The target is a putative DNA ligase from Micrococcaceae. Its site combines a helix and neighbouring loops, which meet two helices of a 79-residue minibinder, with strands that pair with the binder's first strand.

Target sequence: MDESIPRALQPPVAVALAKLVRTFPGPRALPGGLWAEPKWDGYRTVALVEPAGVTLWSRQGKELTRILPDLVSAMEAQVPPGVVLDGEAVIWNGDRLDFEALQRRMVTSKAALPALVQELPASFAAFDVLAVAGQDIRDVPFSGRRKLLEELARDWTAPLNLSPATTDMDLAKDWLKDLSATGVEGLVFKGASQPYEGSRS

Starting binder: MTYDELFDEALEYIREYAEENGGISKIEFMAATVELYFERLEEQEGEDDEEEDYPGYRYLYFKGSEDSDDDDYEEYYDR

The predicted pose of the binder on its target:
């Protein structure tokens, strides 16, 4: 089984974007029915899990591997080779998301970084999978990619987390209310039938 | 048949195959499902050449009530 990541998914990876809407979307706003997910406040991170090791990449193609050694170690232990994950790297400070702690990692010296990692460890909230077993699956509809992501995440332990997603819009509205205190500011909606589309192909 | 229905059929076929044959590993399950999906999609594609070329639905972001002023220009899939 080939576990190499396809060339089309090598960095920079064109990540999916969302259009801002002013009203809560209706049930027919996207193809196949709506899924809702929280919008996390951190660094959009694409993880390439290859036989040679794990690398982490920003939306702009900047390598984040060196500043997220905690996430690298966790993915090496818990994610099989040939997988590409799309998610958000975040740092919790108590019960609130702390974006400034991520920014601090970016400018901290190599010598000081391990202490910072130990003091404020990162978490990864995975919300999509773009490859499994070395196969590019961006053309698989979201509902299918989500099912594969759930299979991957079944036995994950911190700091790897499956980002929640729901088709229950009453629950999604509760998330807006209940999660705002943590720093989650909104919801992303996806259609069950949508392929993964990066910055316009 | 829609893309998500086609994927669900492939997934259920492999799940049933695995149960009838003593199970398969997680990686084998995922690989087989994806392979079957694309195989069946290729068989279907010649029949549905028109309506299938509009991939351009974007995800949507609802901020709850306020201004969505985020300094991040290209992002926001789960930011």
């Amino acid at each position: 089984m080939d576990e190499s990541i396809p060339r089309a998914l090598q960095p920079p990876v064109a990540v999916a974007l969302a259009k801002l809407v002013r009203t809560f979307p209706g049930p027919r706003a996207l193809p196949g029915g709506l899924w809702a997910e929280p919008k996390w406040d951190g660094y959009r991170t694409v993880a390439l899990v290859e036989p040679a090791g794990v690398t982490l990449w920003s939306r702009q193609g900047k390598e984040l591997t060196r500043i997220l050694p905690d996430l690298v170690s966790a993915m090496e232990a818990q994610v099989p080779p040939g997988v590409v994950l799309d998610g958000e790297a975040v740092i919790w400070n108590g019960d609130r998301l702390d974006f400034e702690a991520l920014q601090r990692r970016m400018v901290t010296s190599k010598a000081a970084l391990p202490a910072l990692v130990q003091e404020l460890p990162a978490s990864f909230a995975a919300f999509d999978v773009l490859a499994v077993a070395g196969q590019d699956i961006r053309d698989v509809p979201f509902s299918g990619r989500r099912k594969l992501l759930e299979e991957l995440a079944r036995d994950w332990t911190a700091p790897l987390n499956l980002s929640p997603a729901t088709t229950d819009m009453d629950l999604a509205k509760d998330w807006l209310k209940d999660l705002s205190a943590t720093g989650v500011e909104g919801l992303v909606f996806k259609g069950a039938s949508q392929p993964y589309e990066g910055s316009r192909s | 048949m829609t893309y998500d229905e086609l994927f669900d059929e492939a997934l259920e076929y492999i799940r049933e195959y695995a149960e009838e044959n003593g199970g398969i590993s997680k990686i084998e399950f995922m690989a087989a499902t994806v392979e079957l999906y694309f195989e069946r999609l290729e068989e279907q594609e010649g029949e549905d050449d028109e309506e299938e070329d509009y991939p351009g639905y974007r995800y949507l972001y609802f901020k709850g009530s306020e201004d969505s002023d985020d300094d991040d220009y290209e992002e926001y899939y789960d930011r």

All structures and changes in binding described here are computational predictions, not observations. Each trial alters the template, the best design so far, and its substitutions are carried forward only if predicted binding improves.

## Trial 1: E74M

Binder E74 lies in a loop and has no steady contact with the target. With methionine there, predicted binding is unchanged. M74 rests against target K19, apparently adding little.

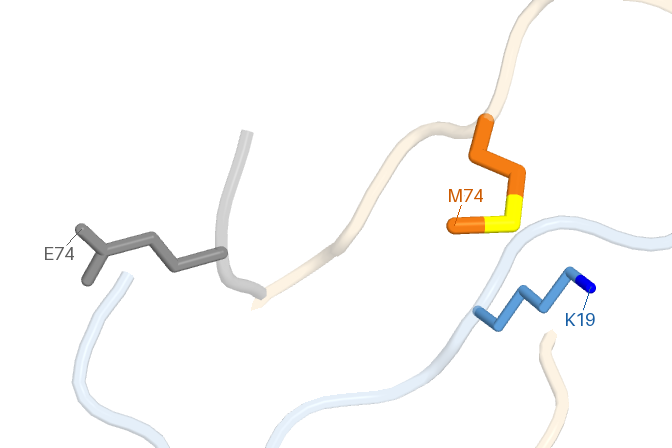
E74M beside target K19, with the old side chain gray, the new one orange and the target blue. Throughout, dashed lines are the polar contacts of just the one model drawn; a bond that most other predictions lack is treated as absent in the text.

## Trial 2: D8Q

D8, in the binder's first helix, forms a salt bridge with target K147. Glutamine is predicted to be tolerated. It hydrogen-bonds to the same lysine, suggesting that a neutral polar partner suffices.

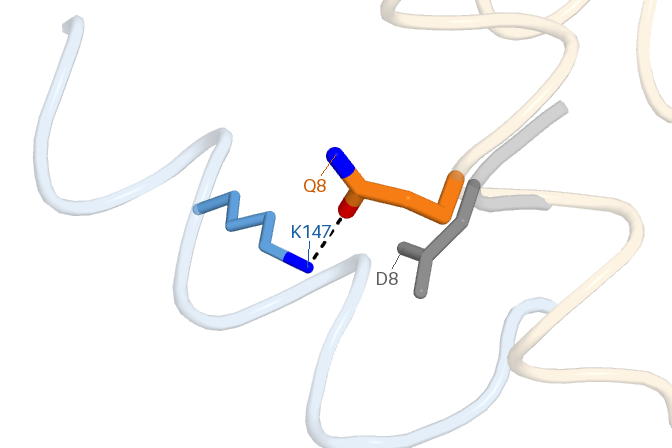
D8Q with target K147.

## Trial 3: I27Y

Tyrosine replaces I27, which touches target P80 from the binder's second helix. Predicted binding stays level. Y27 lies against target E3 and A133, seemingly exchanging one contact for others of similar worth.

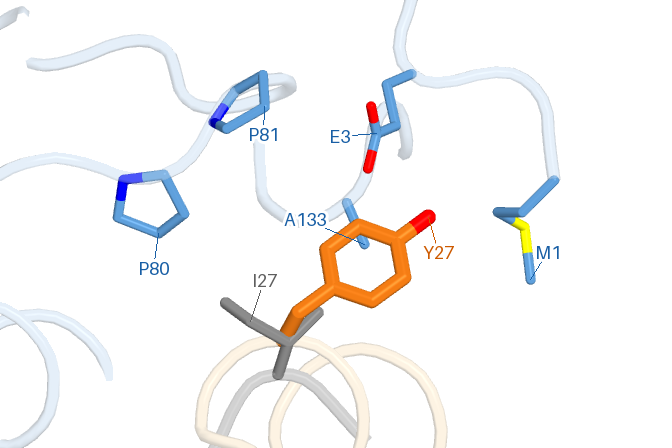
I27Y among target E3, P80 and A133.

## Trial 4: K26R

K26, also in the second helix, lies against target E151 and hydrogen-bonds to its backbone. Arginine is predicted to improve binding and enters the template. R26 keeps both interactions and adds a salt bridge with target D155, although it approaches the like-charged R154. Its broad guanidinium group may help by reaching several oxygens at once, but the bridge need not be the whole explanation.

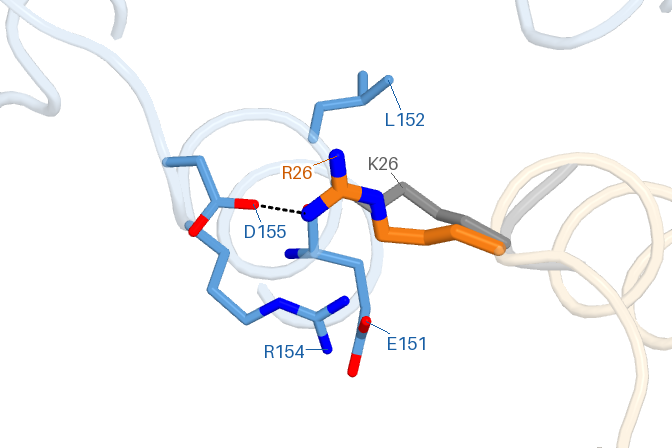
K26R with target E151, R154 and D155.

## Trial 5: D4E

In the first helix, binder D4 touches target P141 and hydrogen-bonds to S193. The glutamate variant outperforms the template in silico and replaces it. E4 contacts target A192 and S193, hydrogen-bonding to both the serine's backbone and its side chain. The extra methylene probably gives the carboxylate better reach into this loop.

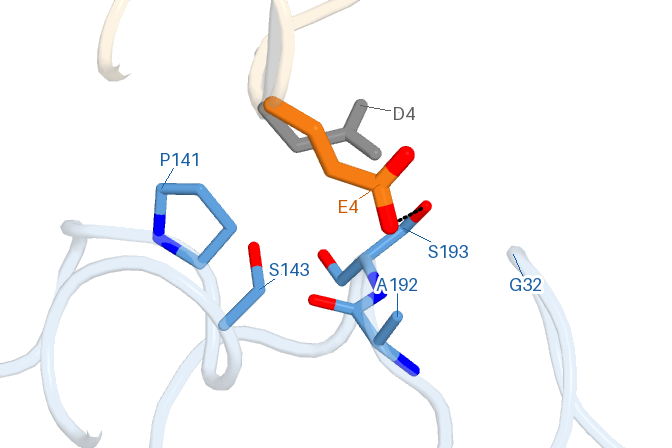
D4E near target P141, A192 and S193.

## Trial 6: K63P

Binder K63 follows the first strand and leans on target L20. Proline leaves predicted binding unchanged. P63 meets target L176 instead, so this loop position appears not to need a positive charge.

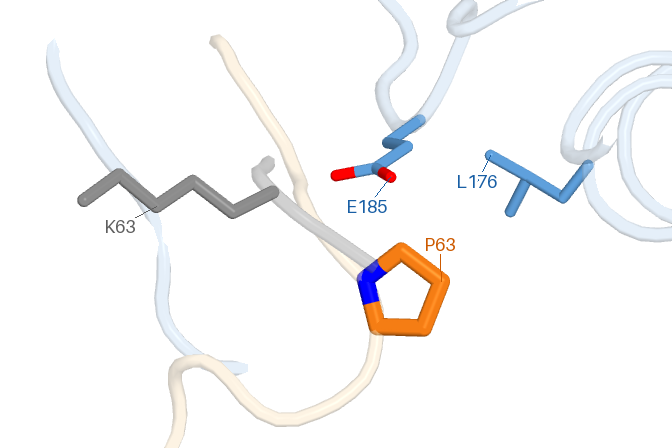
K63P with target L176 and E185.

## Trial 7: R58H and D71E

Both binder positions are in loops: R58 hydrogen-bonds to target S199, and D71 grazes target R22. Together the substitutions are predicted to be tolerated. H58 only brushes target L17, K19, L30 and Q194, while E71 has no lasting partner. The bond to S199 seems dispensable in this pairing.

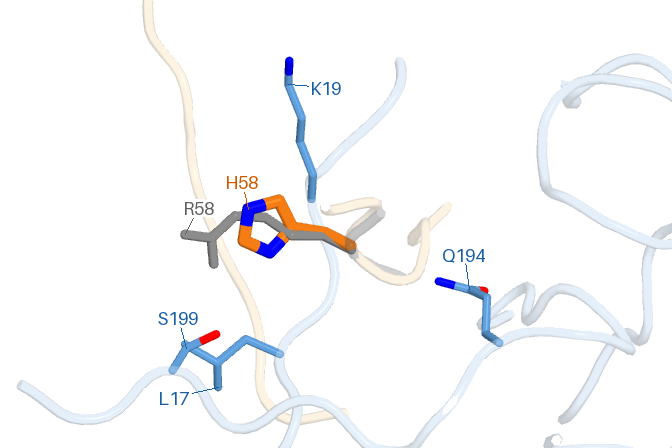
R58H among target L17, K19, Q194 and S199.

## Trial 8: M30W

M30 extends from the binder's second helix onto target V132, L148 and L152. Tryptophan is predicted to be severely damaging. W30 touches target L148 and E151 but loses V132 and L152, and binder L11 parts from target K147. The rigid indole probably cannot settle into the hydrophobic patch that flexible methionine fits, and so disturbs nearby packing.

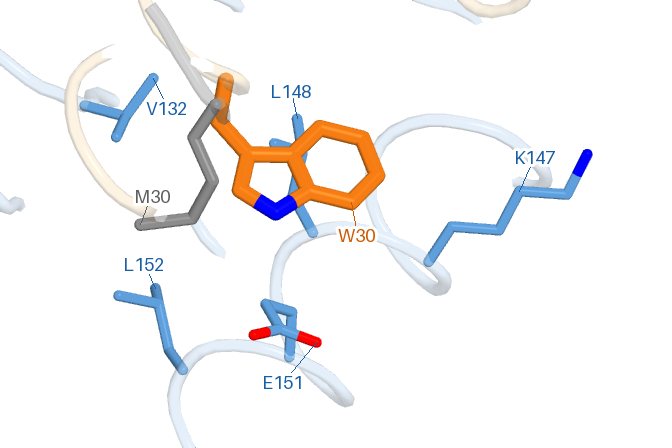
M30W with target V132, L148, E151 and L152.

## Trial 9: Y3R and L11M

In the binder's first helix, Y3 contacts target P141 and L11 contacts target K147. The two substitutions together are predicted to stabilize the complex, and both are kept. R3 and M11 retain the same partners, while binder M30 gains contact with target E151. These contacts do not clearly explain the gain, and neither substitution can be credited alone.

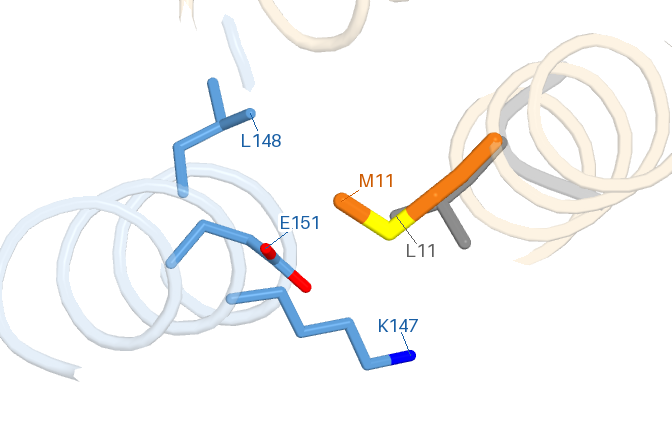
L11M beside target K147, L148 and E151.

## Trial 10: R26K and P55D

Binder R26 engages target E151, R154 and D155, while P55, in a binder loop, skims target E197. With both replaced, predicted binding is unchanged. K26 lacks the salt bridge but hydrogen-bonds to the backbones of target E151 and L152, and D55 sits near the like-charged E197. The bridge therefore seems inessential here, although the paired substitution obscures the effect of lysine alone. The template keeps R26.

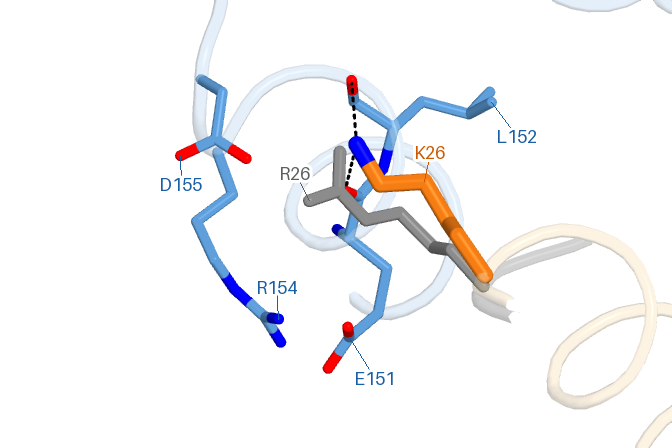
R26K with target E151, L152, R154 and D155.

## Trial 11: L60F and E74D

L60, in the binder's first strand, nestles among target V21, P25, L30 and F189; binder E74 has no steady partner. The double variant performs like the template in silico. F60 preserves these contacts and the backbone hydrogen bond to F189, and adds target A29, while D74 remains free. There appears to be room for a ring, without evident reward.

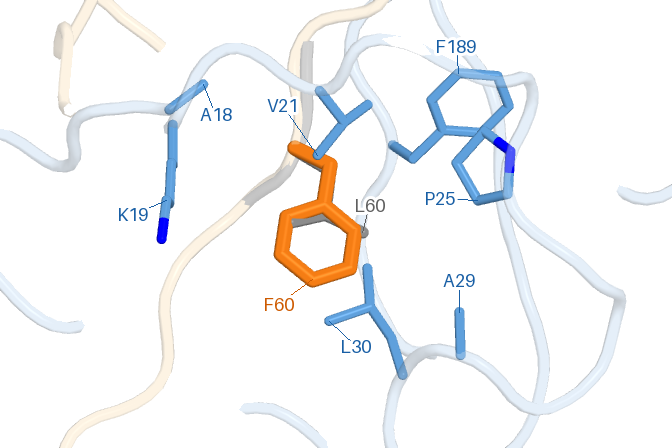
L60F among target V21, P25, A29, L30 and F189.

## Trial 12: D72M and Y77W

Binder loop residue D72 makes no persistent contact, and Y77, in the second strand, lightly touches target L17, A18 and K39. Predicted binding is unchanged by the pair. M72 grazes target L20 and R22, and W77 lies against R44, F127 and V188. Binder R79 loses its bonds to target A16, E37 and P38, which may offset the new packing.

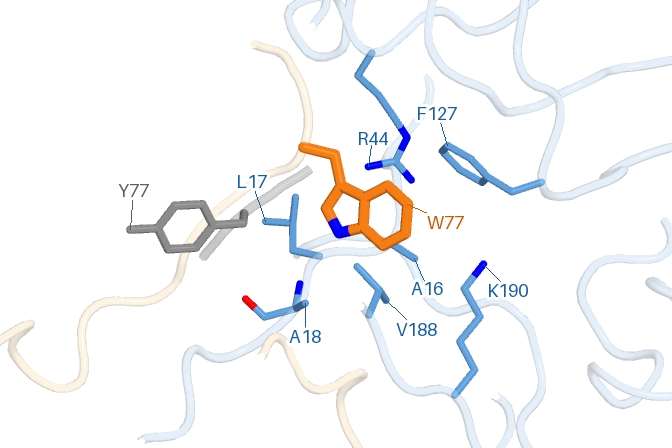
Y77W with target R44, F127 and V188.

## Trial 13: R79A

The binder's terminal R79 forms a salt bridge with target E37, hydrogen-bonds to the backbones of A16 and P38, and touches F127, V188 and K190. Truncation to alanine is predicted to be tolerated. A79 keeps the A16 bond, contacts target L17, A18 and V188, and bonds through its backbone to K190. Relief of repulsion from that lysine may balance the lost bridge.

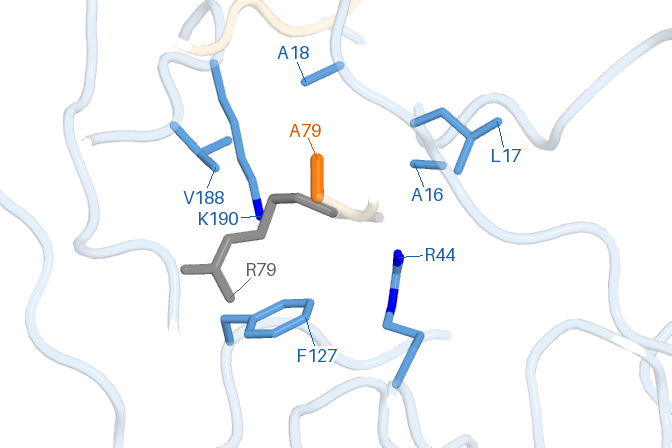
R79A near target A16, L17, A18, V188 and K190.

## Trial 14: Y61P

Y61, in the binder's first strand, pairs its backbone with target K19 and V21 and touches L20, K39 and G186. The proline variant matches the template in silico. The binder shifts, and P61 retains only the L20 contact. Proline lacks the amide hydrogen used in strand pairing, and the contacts leave it unclear why losing those bonds costs so little.

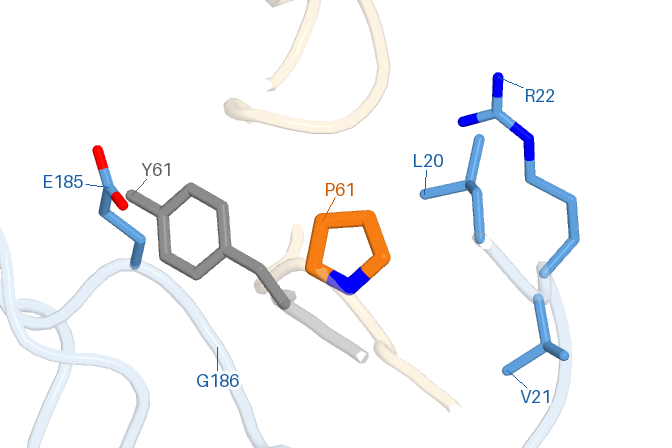
Y61P with target L20, V21 and G186.

## Trial 15: V34M

From the second helix, binder V34 contacts target Q135 and I137. Methionine is predicted to impair binding. M34 reaches target I137, V140 and L148, while binder Y37 and F38 lose target P141 and D139, respectively. The longer chain may crowd the helix, though those two losses also occur in tolerated variants.

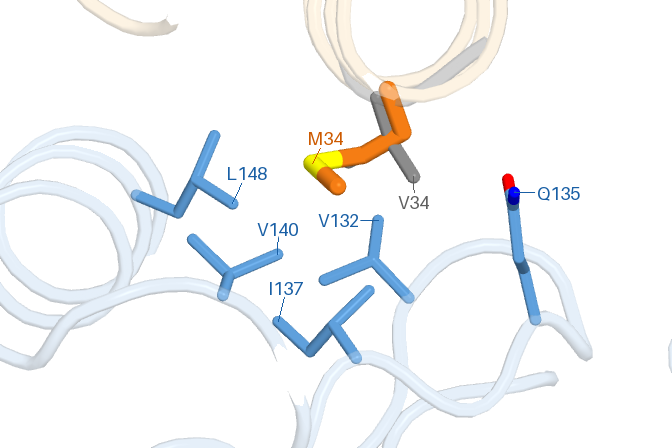
V34M among target Q135, I137, V140 and L148.

## Trial 16: Y61F

This substitution removes the hydroxyl from binder Y61, which lies against target L20, K39 and G186. Predicted binding holds steady. F61 preserves those contacts and the strand pairing, and also touches target E185, suggesting that the hydroxyl contributes little.

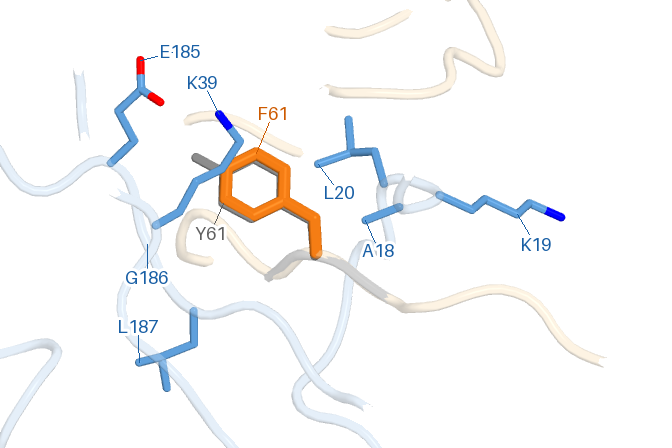
Y61F with target K19, L20, K39, E185 and G186.

## The resulting design

The best design is the template from trial 9, carrying Y3R, D4E, L11M and K26R. Its predicted binding is greatly improved over the start, and its interface is modelled with confidence.

Final binder: MTREELFDEAMEYIREYAEENGGISRIEFMAATVELYFERLEEQEGEDDEEEDYPGYRYLYFKGSEDSDDDDYEEYYDR

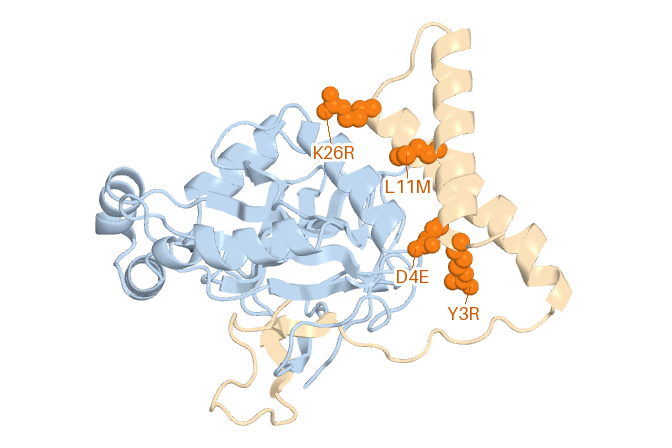
The whole complex, with the target pale blue, the binder pale orange and side chains that differ from the start as orange spheres.

The predictions favor a closely fitted hydrophobic face on the binder's helices, where F7, M30 and V34 cover target V132, I137, V140, L148 and L152. Around it, they favor glutamate at binder position 4 beside target S193, and R3 together with M11. Arginine at 26 suits target E151 and D155, although lysine serves comparably when accompanied by P55D.

Binder residues 59 to 62 supply the other half of the modelled interface through backbone pairing and large hydrophobic or aromatic side chains, with some latitude at 60 and 61. The substitutions tried in the loops and tail bring no predicted gain, even when they add contacts. What the predictions disfavor is extra bulk at the centre of the helical face: methionine at 34 and, above all, tryptophan at 30.